Side-chain swaps in a nanobody modelled against a RelE/ParE family toxin

The starting design is a 121-residue nanobody that sits mainly on a helical face of its target, a type II toxin-antitoxin system RelE/ParE family toxin from Burkholderiales. All structures and binding effects described here are model predictions, and experiments might show otherwise.

Target sequence: MSIKPMEGIWEVLLTETAEQDYIDIIRWTVQNFGEHQAKTYSLTLNLALATLEKSPNIIGAKQREELGARIYTLHVVRNGKKGRHIIVFCASERNTIEVLRLLHDSMDFESHL

Starting nanobody: QVQLQESGGGLEQPGGSLRLSCATSGVIISIIIIGWYRQAPGKQRELVATFPSANVKDYADFVEGRFTISRDNAKNTVYLQMNGLRPEDTAVYYCHALRLADDSDDILEYWGQGTQVTVSS

Numbering runs sequentially along each chain, without an antibody scheme. In CDR1, Ile31 rests on target Leu47, and Ile33 on target Lys39 and Leu43. CDR2 gathers around target Tyr22, with Asn55 reaching the backbone of a target strand at Val12. In CDR3, Leu98, Leu100 and Ile107 cover the target helix between His36 and Leu43, while Ala101, Ser104 and Asp105 hold the target's loop residue Arg78 through backbone hydrogen bonds and a salt bridge. Every swap is made in the nanobody, and each trial is compared with the parent sequence, meaning the best design so far.

Trial 1. Ile107 to Val and Glu109 to Asp, both in CDR3, are together predicted to be advantageous, and the variant becomes the parent sequence. Val107 keeps the contacts with target His36, Lys39 and Leu43 and adds Thr40, while position 109 has no lasting contact in either form. In CDR2, Ser53 gains a hydrogen bond to target Asn46 and Asn55 bonds to target Glu19 and the Leu14 backbone, although the Pro52 backbone lets go of target Ser42. Neither swap can be credited alone.

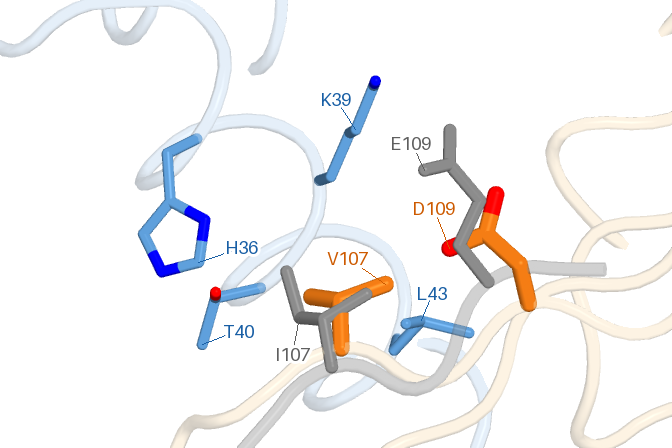
Ile107 to Val and Glu109 to Asp, with old side chains in gray, new ones in orange, and target His36, Lys39, Thr40 and Leu43 in blue. These views use one predicted model apiece and draw its polar contacts as dashes; a bond that most other predictions lack is treated as absent in the text.

Trial 2. With Asn55 to Gln in CDR2, the modelled interaction gets weaker. Asparagine hydrogen-bonds to target Glu19 and the Leu14 backbone, whereas glutamine still touches Leu14 but bonds to the Val12 backbone instead. The bonds from Ser30 to target Glu53 and from Ser53 to target Asn46 also disappear. The extra methylene probably carries the amide out of register.

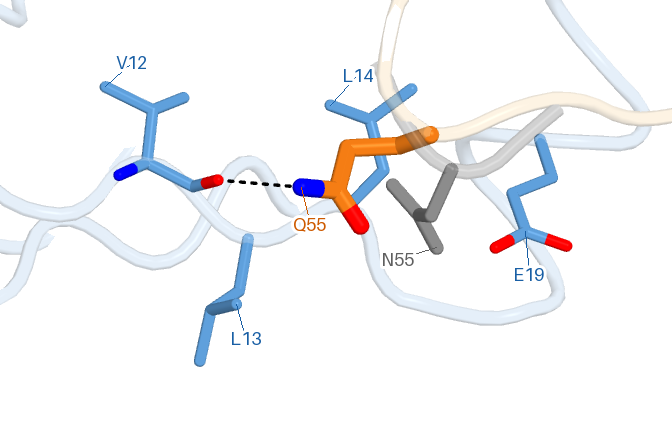
Asn55 to Gln, with target Val12, Leu13, Leu14 and Glu19.

Trial 3. Ile33 to Arg in CDR1 is predicted to be severely damaging. Isoleucine lies against target Leu43, but the arginine variant has no reliable placement on the target. A long, charged side chain is likely a poor partner for that leucine, especially with target Lys39 nearby.

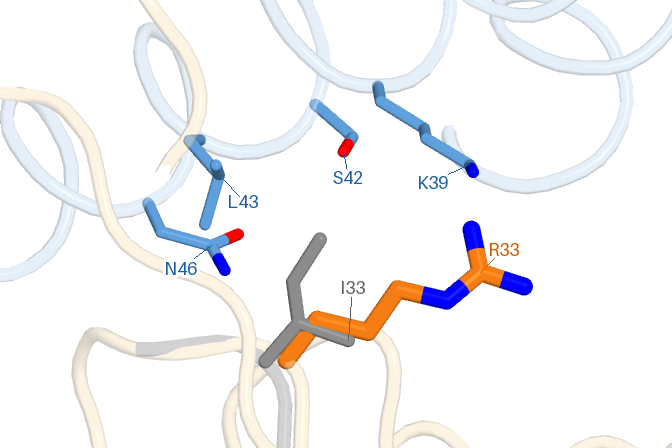
Ile33 to Arg, with target Lys39, Ser42, Leu43 and Asn46.

Trial 4. Val107 to Thr is far inferior by the score. The contacts of valine with target His36, Lys39, Thr40 and Leu43 give way to an uncertain pose. Threonine has nearly the same shape, with a hydroxyl replacing a methyl, which suggests that this site needs nonpolar surface.

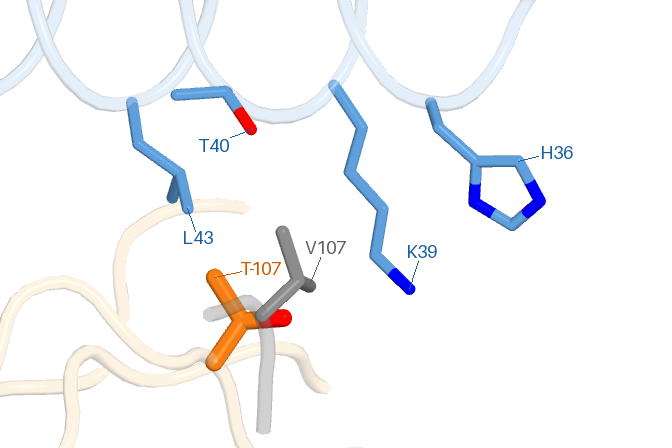
Val107 to Thr, with target His36, Lys39, Thr40 and Leu43.

Trial 5. Ile33 to Tyr makes the modelled interaction much weaker. Where isoleucine sits against target Leu43, the ring only grazes Ser42, Leu43 and Asn46. Taken with the arginine result, this points to a site suited to a compact aliphatic group.

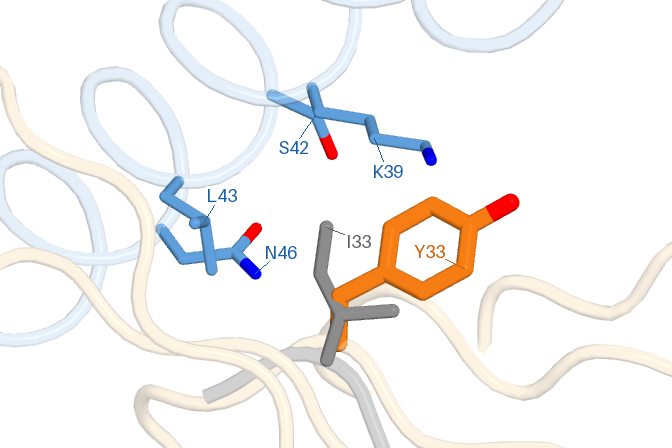
Ile33 to Tyr, with target Lys39, Ser42, Leu43 and Asn46.

Trial 6. Ile31 to Thr in CDR1, combined with Leu98 to Asp in CDR3, is predicted to be highly damaging. In the parent sequence, Ile31 covers target Leu47 and Ala50, and Leu98 lies along target Lys39. The variant cannot be placed with confidence, so there is no sign of a salt bridge from the aspartate to that lysine. Lost hydrophobic contact at either position could be responsible.

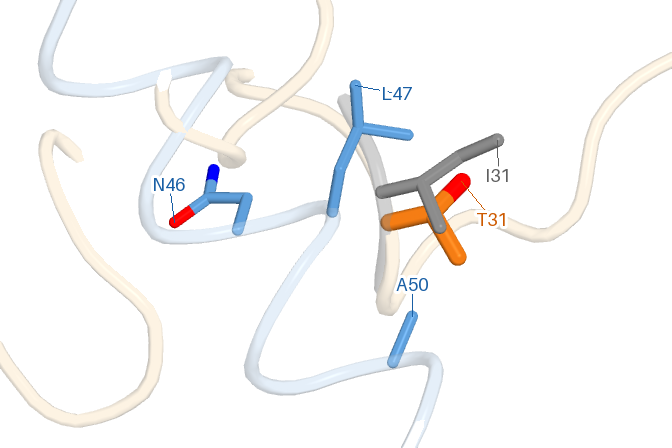
Ile31 to Thr, with the variant laid onto the earlier design's pose beside target Asn46, Leu47 and Ala50.

Trial 7. Pro52 to Leu in CDR2 is superior by the score and is carried forward. The backbone hydrogen bonds to target Tyr22 and Asn46 persist, and in this model leucine also leans on Tyr22. That contact may help, but so might freeing the loop from the constraint of the proline ring.

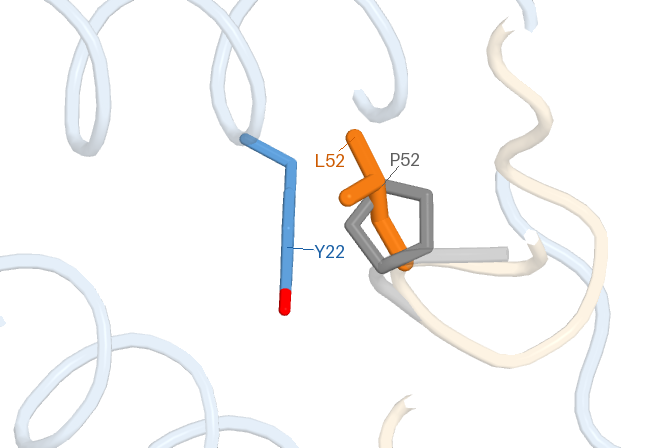
Pro52 to Leu, with target Tyr22.

Trial 8. After Ile32 to Met in CDR1, the modelled interaction gets stronger, and this swap joins the parent sequence. Isoleucine only brushes target Leu43 and Asn46, whereas Met32 forms a backbone hydrogen bond to Asn46. Val107 meanwhile loses contact with target Thr40. Because the new bond comes from the main chain, the unbranched side chain may act indirectly, by letting the loop settle against the helix.

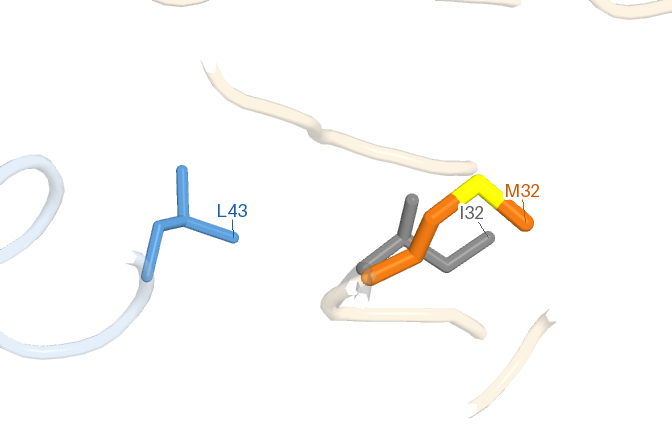
Ile32 to Met, with target Leu43.

Trial 9. Pairing Ser53 to Gly in CDR2 with Leu100 to Trp in CDR3 gives a design that is far inferior by the score. Like leucine, tryptophan contacts target Thr40, Leu43 and Arg78, and it adds Leu47 and hydrogen bonds to Thr44 and the Thr40 backbone. Glycine, however, gives up the serine's hydrogen bond to target Asn46 and scarcely meets Tyr22, and Asn55 comes away from target Leu13 and Leu14. The losses cluster in CDR2, but either swap could cause them.

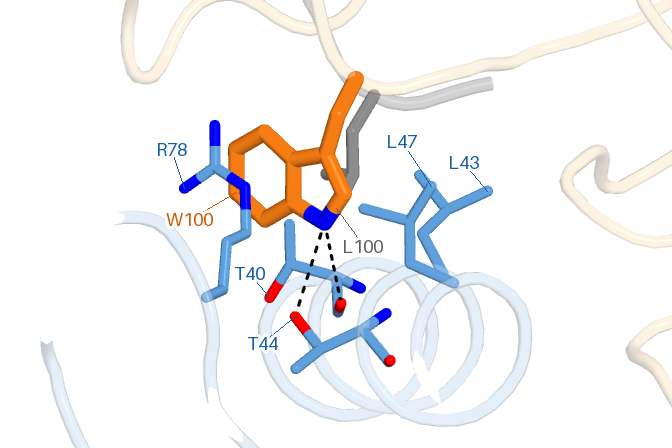
Leu100 to Trp, with target Thr40, Leu43, Thr44, Leu47 and Arg78.

Trial 10. Leu100 to Asn is predicted to be very damaging. Leucine nestles among target Thr40, Leu43, Thr44 and Arg78, while the asparagine variant finds no dependable pose. The two side chains are similar in size, so the polarity of the amide is the likely problem.

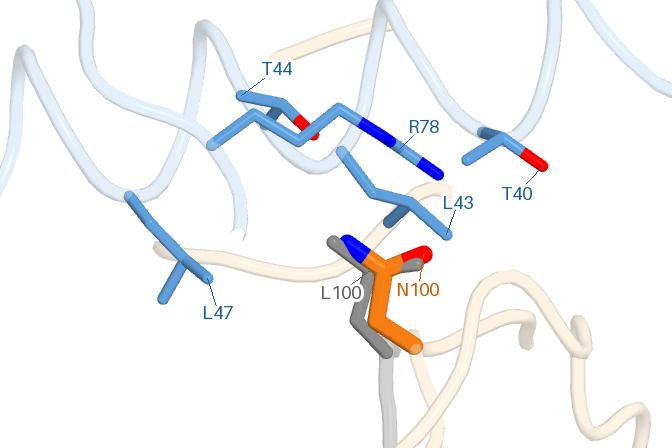
Leu100 to Asn, with target Thr40, Leu43, Thr44, Leu47 and Arg78.

Trial 11. The swap Val107 to Ser greatly weakens the modelled interaction. Valine meets target His36 and Leu43, but serine hardly reaches even Leu43. Leu98 picks up a contact with that leucine, yet Met32 loses its bond to target Asn46 and Asp105 leaves target Thr40. As with threonine, a small polar group seems unable to cover this patch.

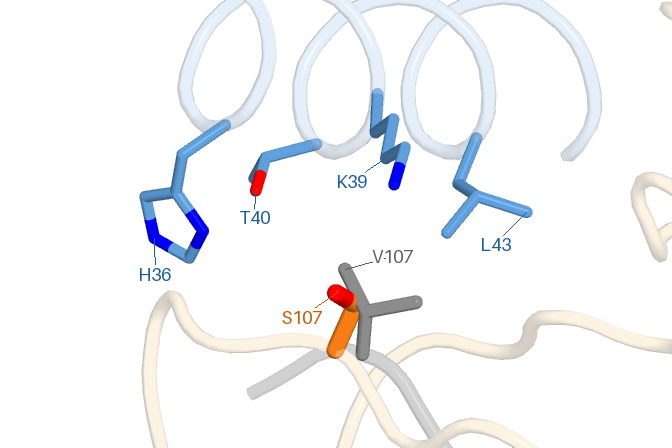
Val107 to Ser, with target His36, Lys39, Thr40 and Leu43.

Trial 12. Val107 to Leu is predicted to be tolerated, with no clear change, so valine stays. Leucine keeps target His36 and trades Leu43 for Lys39 and Thr40, while Leu98 takes up contact with Leu43. Aliphatic character appears to matter more here than exact shape.

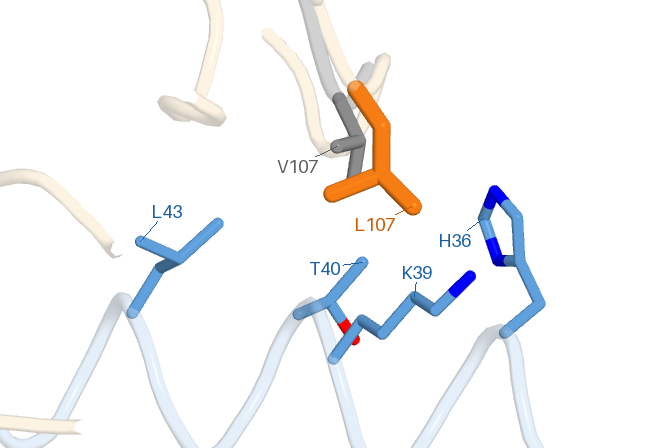
Val107 to Leu, with target His36, Lys39, Thr40 and Leu43.

Trial 13. Ser53 to Gln is markedly inferior by the score. Glutamine spreads over target Tyr22, Asn46 and Leu49, and Leu52 and Leu98 gain contacts with target Tyr22 and Leu43, respectively. The serine's hydrogen bond to Asn46 is gone, however, and broader contact apparently cannot replace that short polar link.

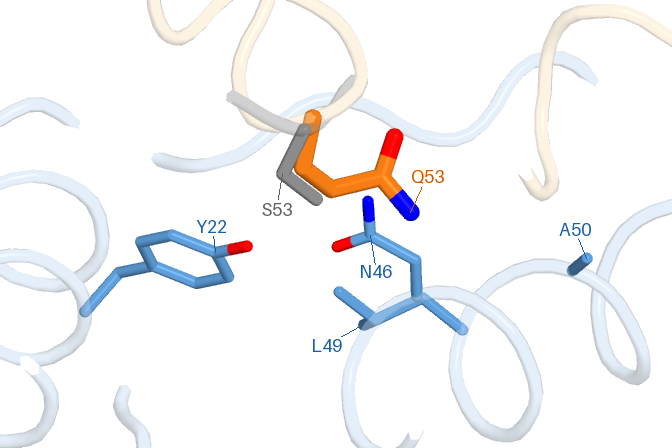
Ser53 to Gln, with target Tyr22, Asn46, Leu49 and Ala50.

Trial 14. With Ser53 to Asp, the modelled interaction becomes far weaker. Aspartate stays against target Tyr22, which Leu52 now also touches, but the hydrogen bond to target Asn46 is again missing. Confining a charge here may add to the cost, although the glutamine result shows that a neutral replacement can also fare badly.

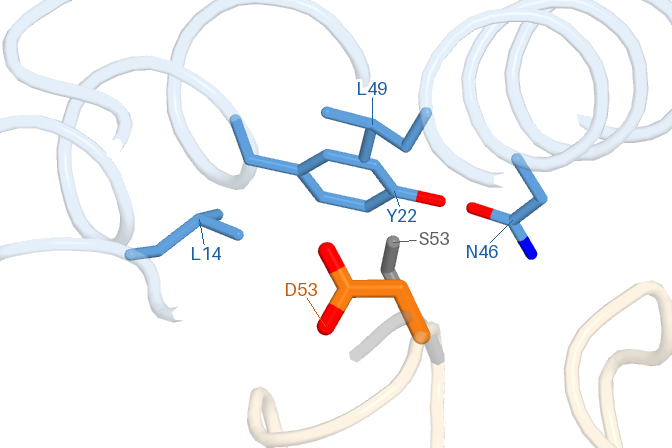
Ser53 to Asp, with target Leu14, Tyr22, Asn46 and Leu49.

Trial 15. Leu52 to Pro, which restores the starting residue, is predicted to be damaging. Both forms keep the backbone bonds to target Tyr22 and Asn46, and in this comparison it is proline that rests on Tyr22. The preference for leucine therefore holds with Met32 present, but the contacts do not explain it.

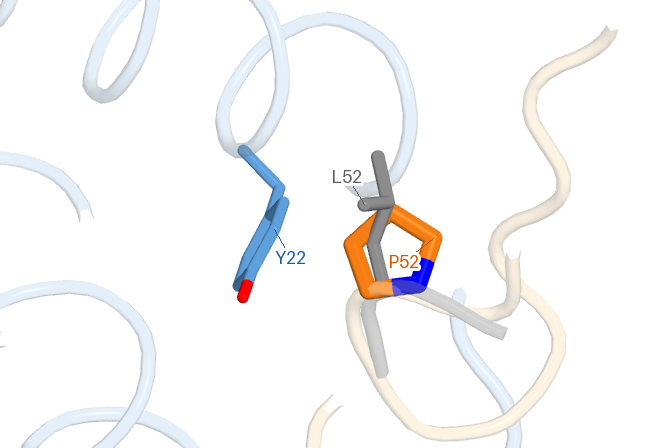
Leu52 to Pro, with target Tyr22.

Trial 16. Leu100 to Ile leaves the modelled interaction about the same, and leucine is retained. Isoleucine keeps target Thr40, Leu43 and Arg78 and exchanges Thr44 for Leu47, while the Asp102 backbone gains a hydrogen bond to target Asn79. Either isomer seems to provide the nonpolar bulk that asparagine lacks.

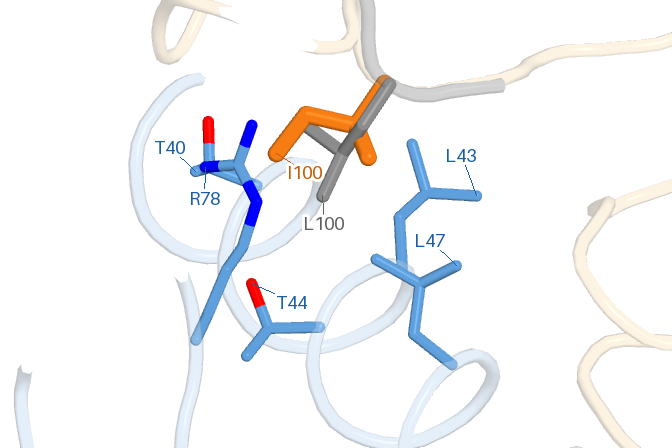
Leu100 to Ile, with target Thr40, Leu43, Thr44, Leu47 and Arg78.

Trial 17. Asn55 to Tyr in CDR2, together with Asp103 to Asn in CDR3, is inferior by the score. Tyrosine lies on target Val12, Leu14 and Leu49 and bonds to Glu53, giving up the asparagine's bonds to target Glu19 and the Leu14 backbone. Ser30 loses its bond to target Glu53, and Met32 and Ser53 lose theirs to target Asn46. Position 103 stays marginal, near target Arg78, so the disturbed network around tyrosine is the likelier cause, though the swaps are not separated.

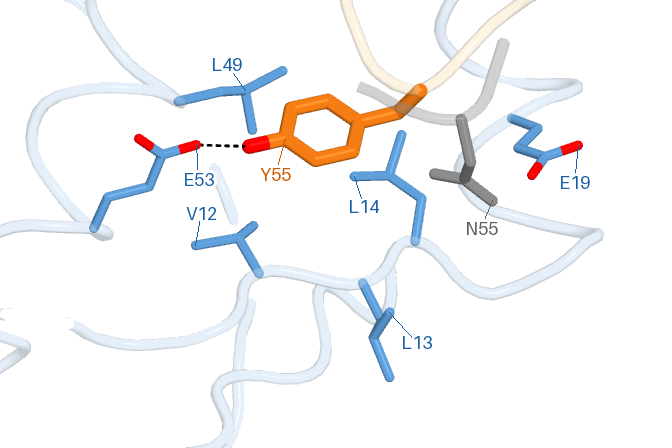
Asn55 to Tyr, with target Val12, Leu13, Leu14, Glu19, Leu49 and Glu53.

The best design overall is the one from trial 8, which carries Ile32 to Met, Pro52 to Leu, Ile107 to Val and Glu109 to Asp. It is far superior to the starting design by the score, and its interface is predicted with confidence.

Final nanobody: QVQLQESGGGLEQPGGSLRLSCATSGVIISIMIIGWYRQAPGKQRELVATFLSANVKDYADFVEGRFTISRDNAKNTVYLQMNGLRPEDTAVYYCHALRLADDSDDVLDYWGQGTQVTVSS

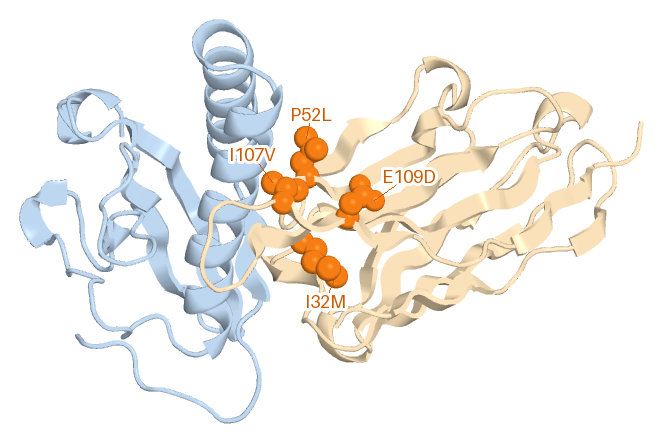
The whole final complex, with the target in pale blue, the nanobody in pale orange and the side chains that differ from the start as orange spheres.

For this target, the predictions favor aliphatic cover over the helix surface around Leu43. On the nanobody, that means isoleucine at 33, leucine or isoleucine at 100, and valine or leucine at 107. Ile31 and Leu98, which meet target Leu47 and Lys39, are best kept too, although they are tested only as a pair.

Beside that patch, the predictions favor short polar side chains: Ser53 for target Asn46, and Asn55 for target Glu19 and the Leu14 backbone. Methionine is preferred to isoleucine at 32 and leucine to proline at 52, both positions bonding to target Asn46 through the main chain. The links from Ser30 to target Glu53, from Val56 to target Glu19 and Ile23, and from Ala101, Ser104 and Asp105 to target Arg78 complete the interface but are not tested directly.

The models argue against small polar residues at 100 and 107, arginine or tyrosine at 33, and larger side chains at 53 and 55, even when these touch more of the target.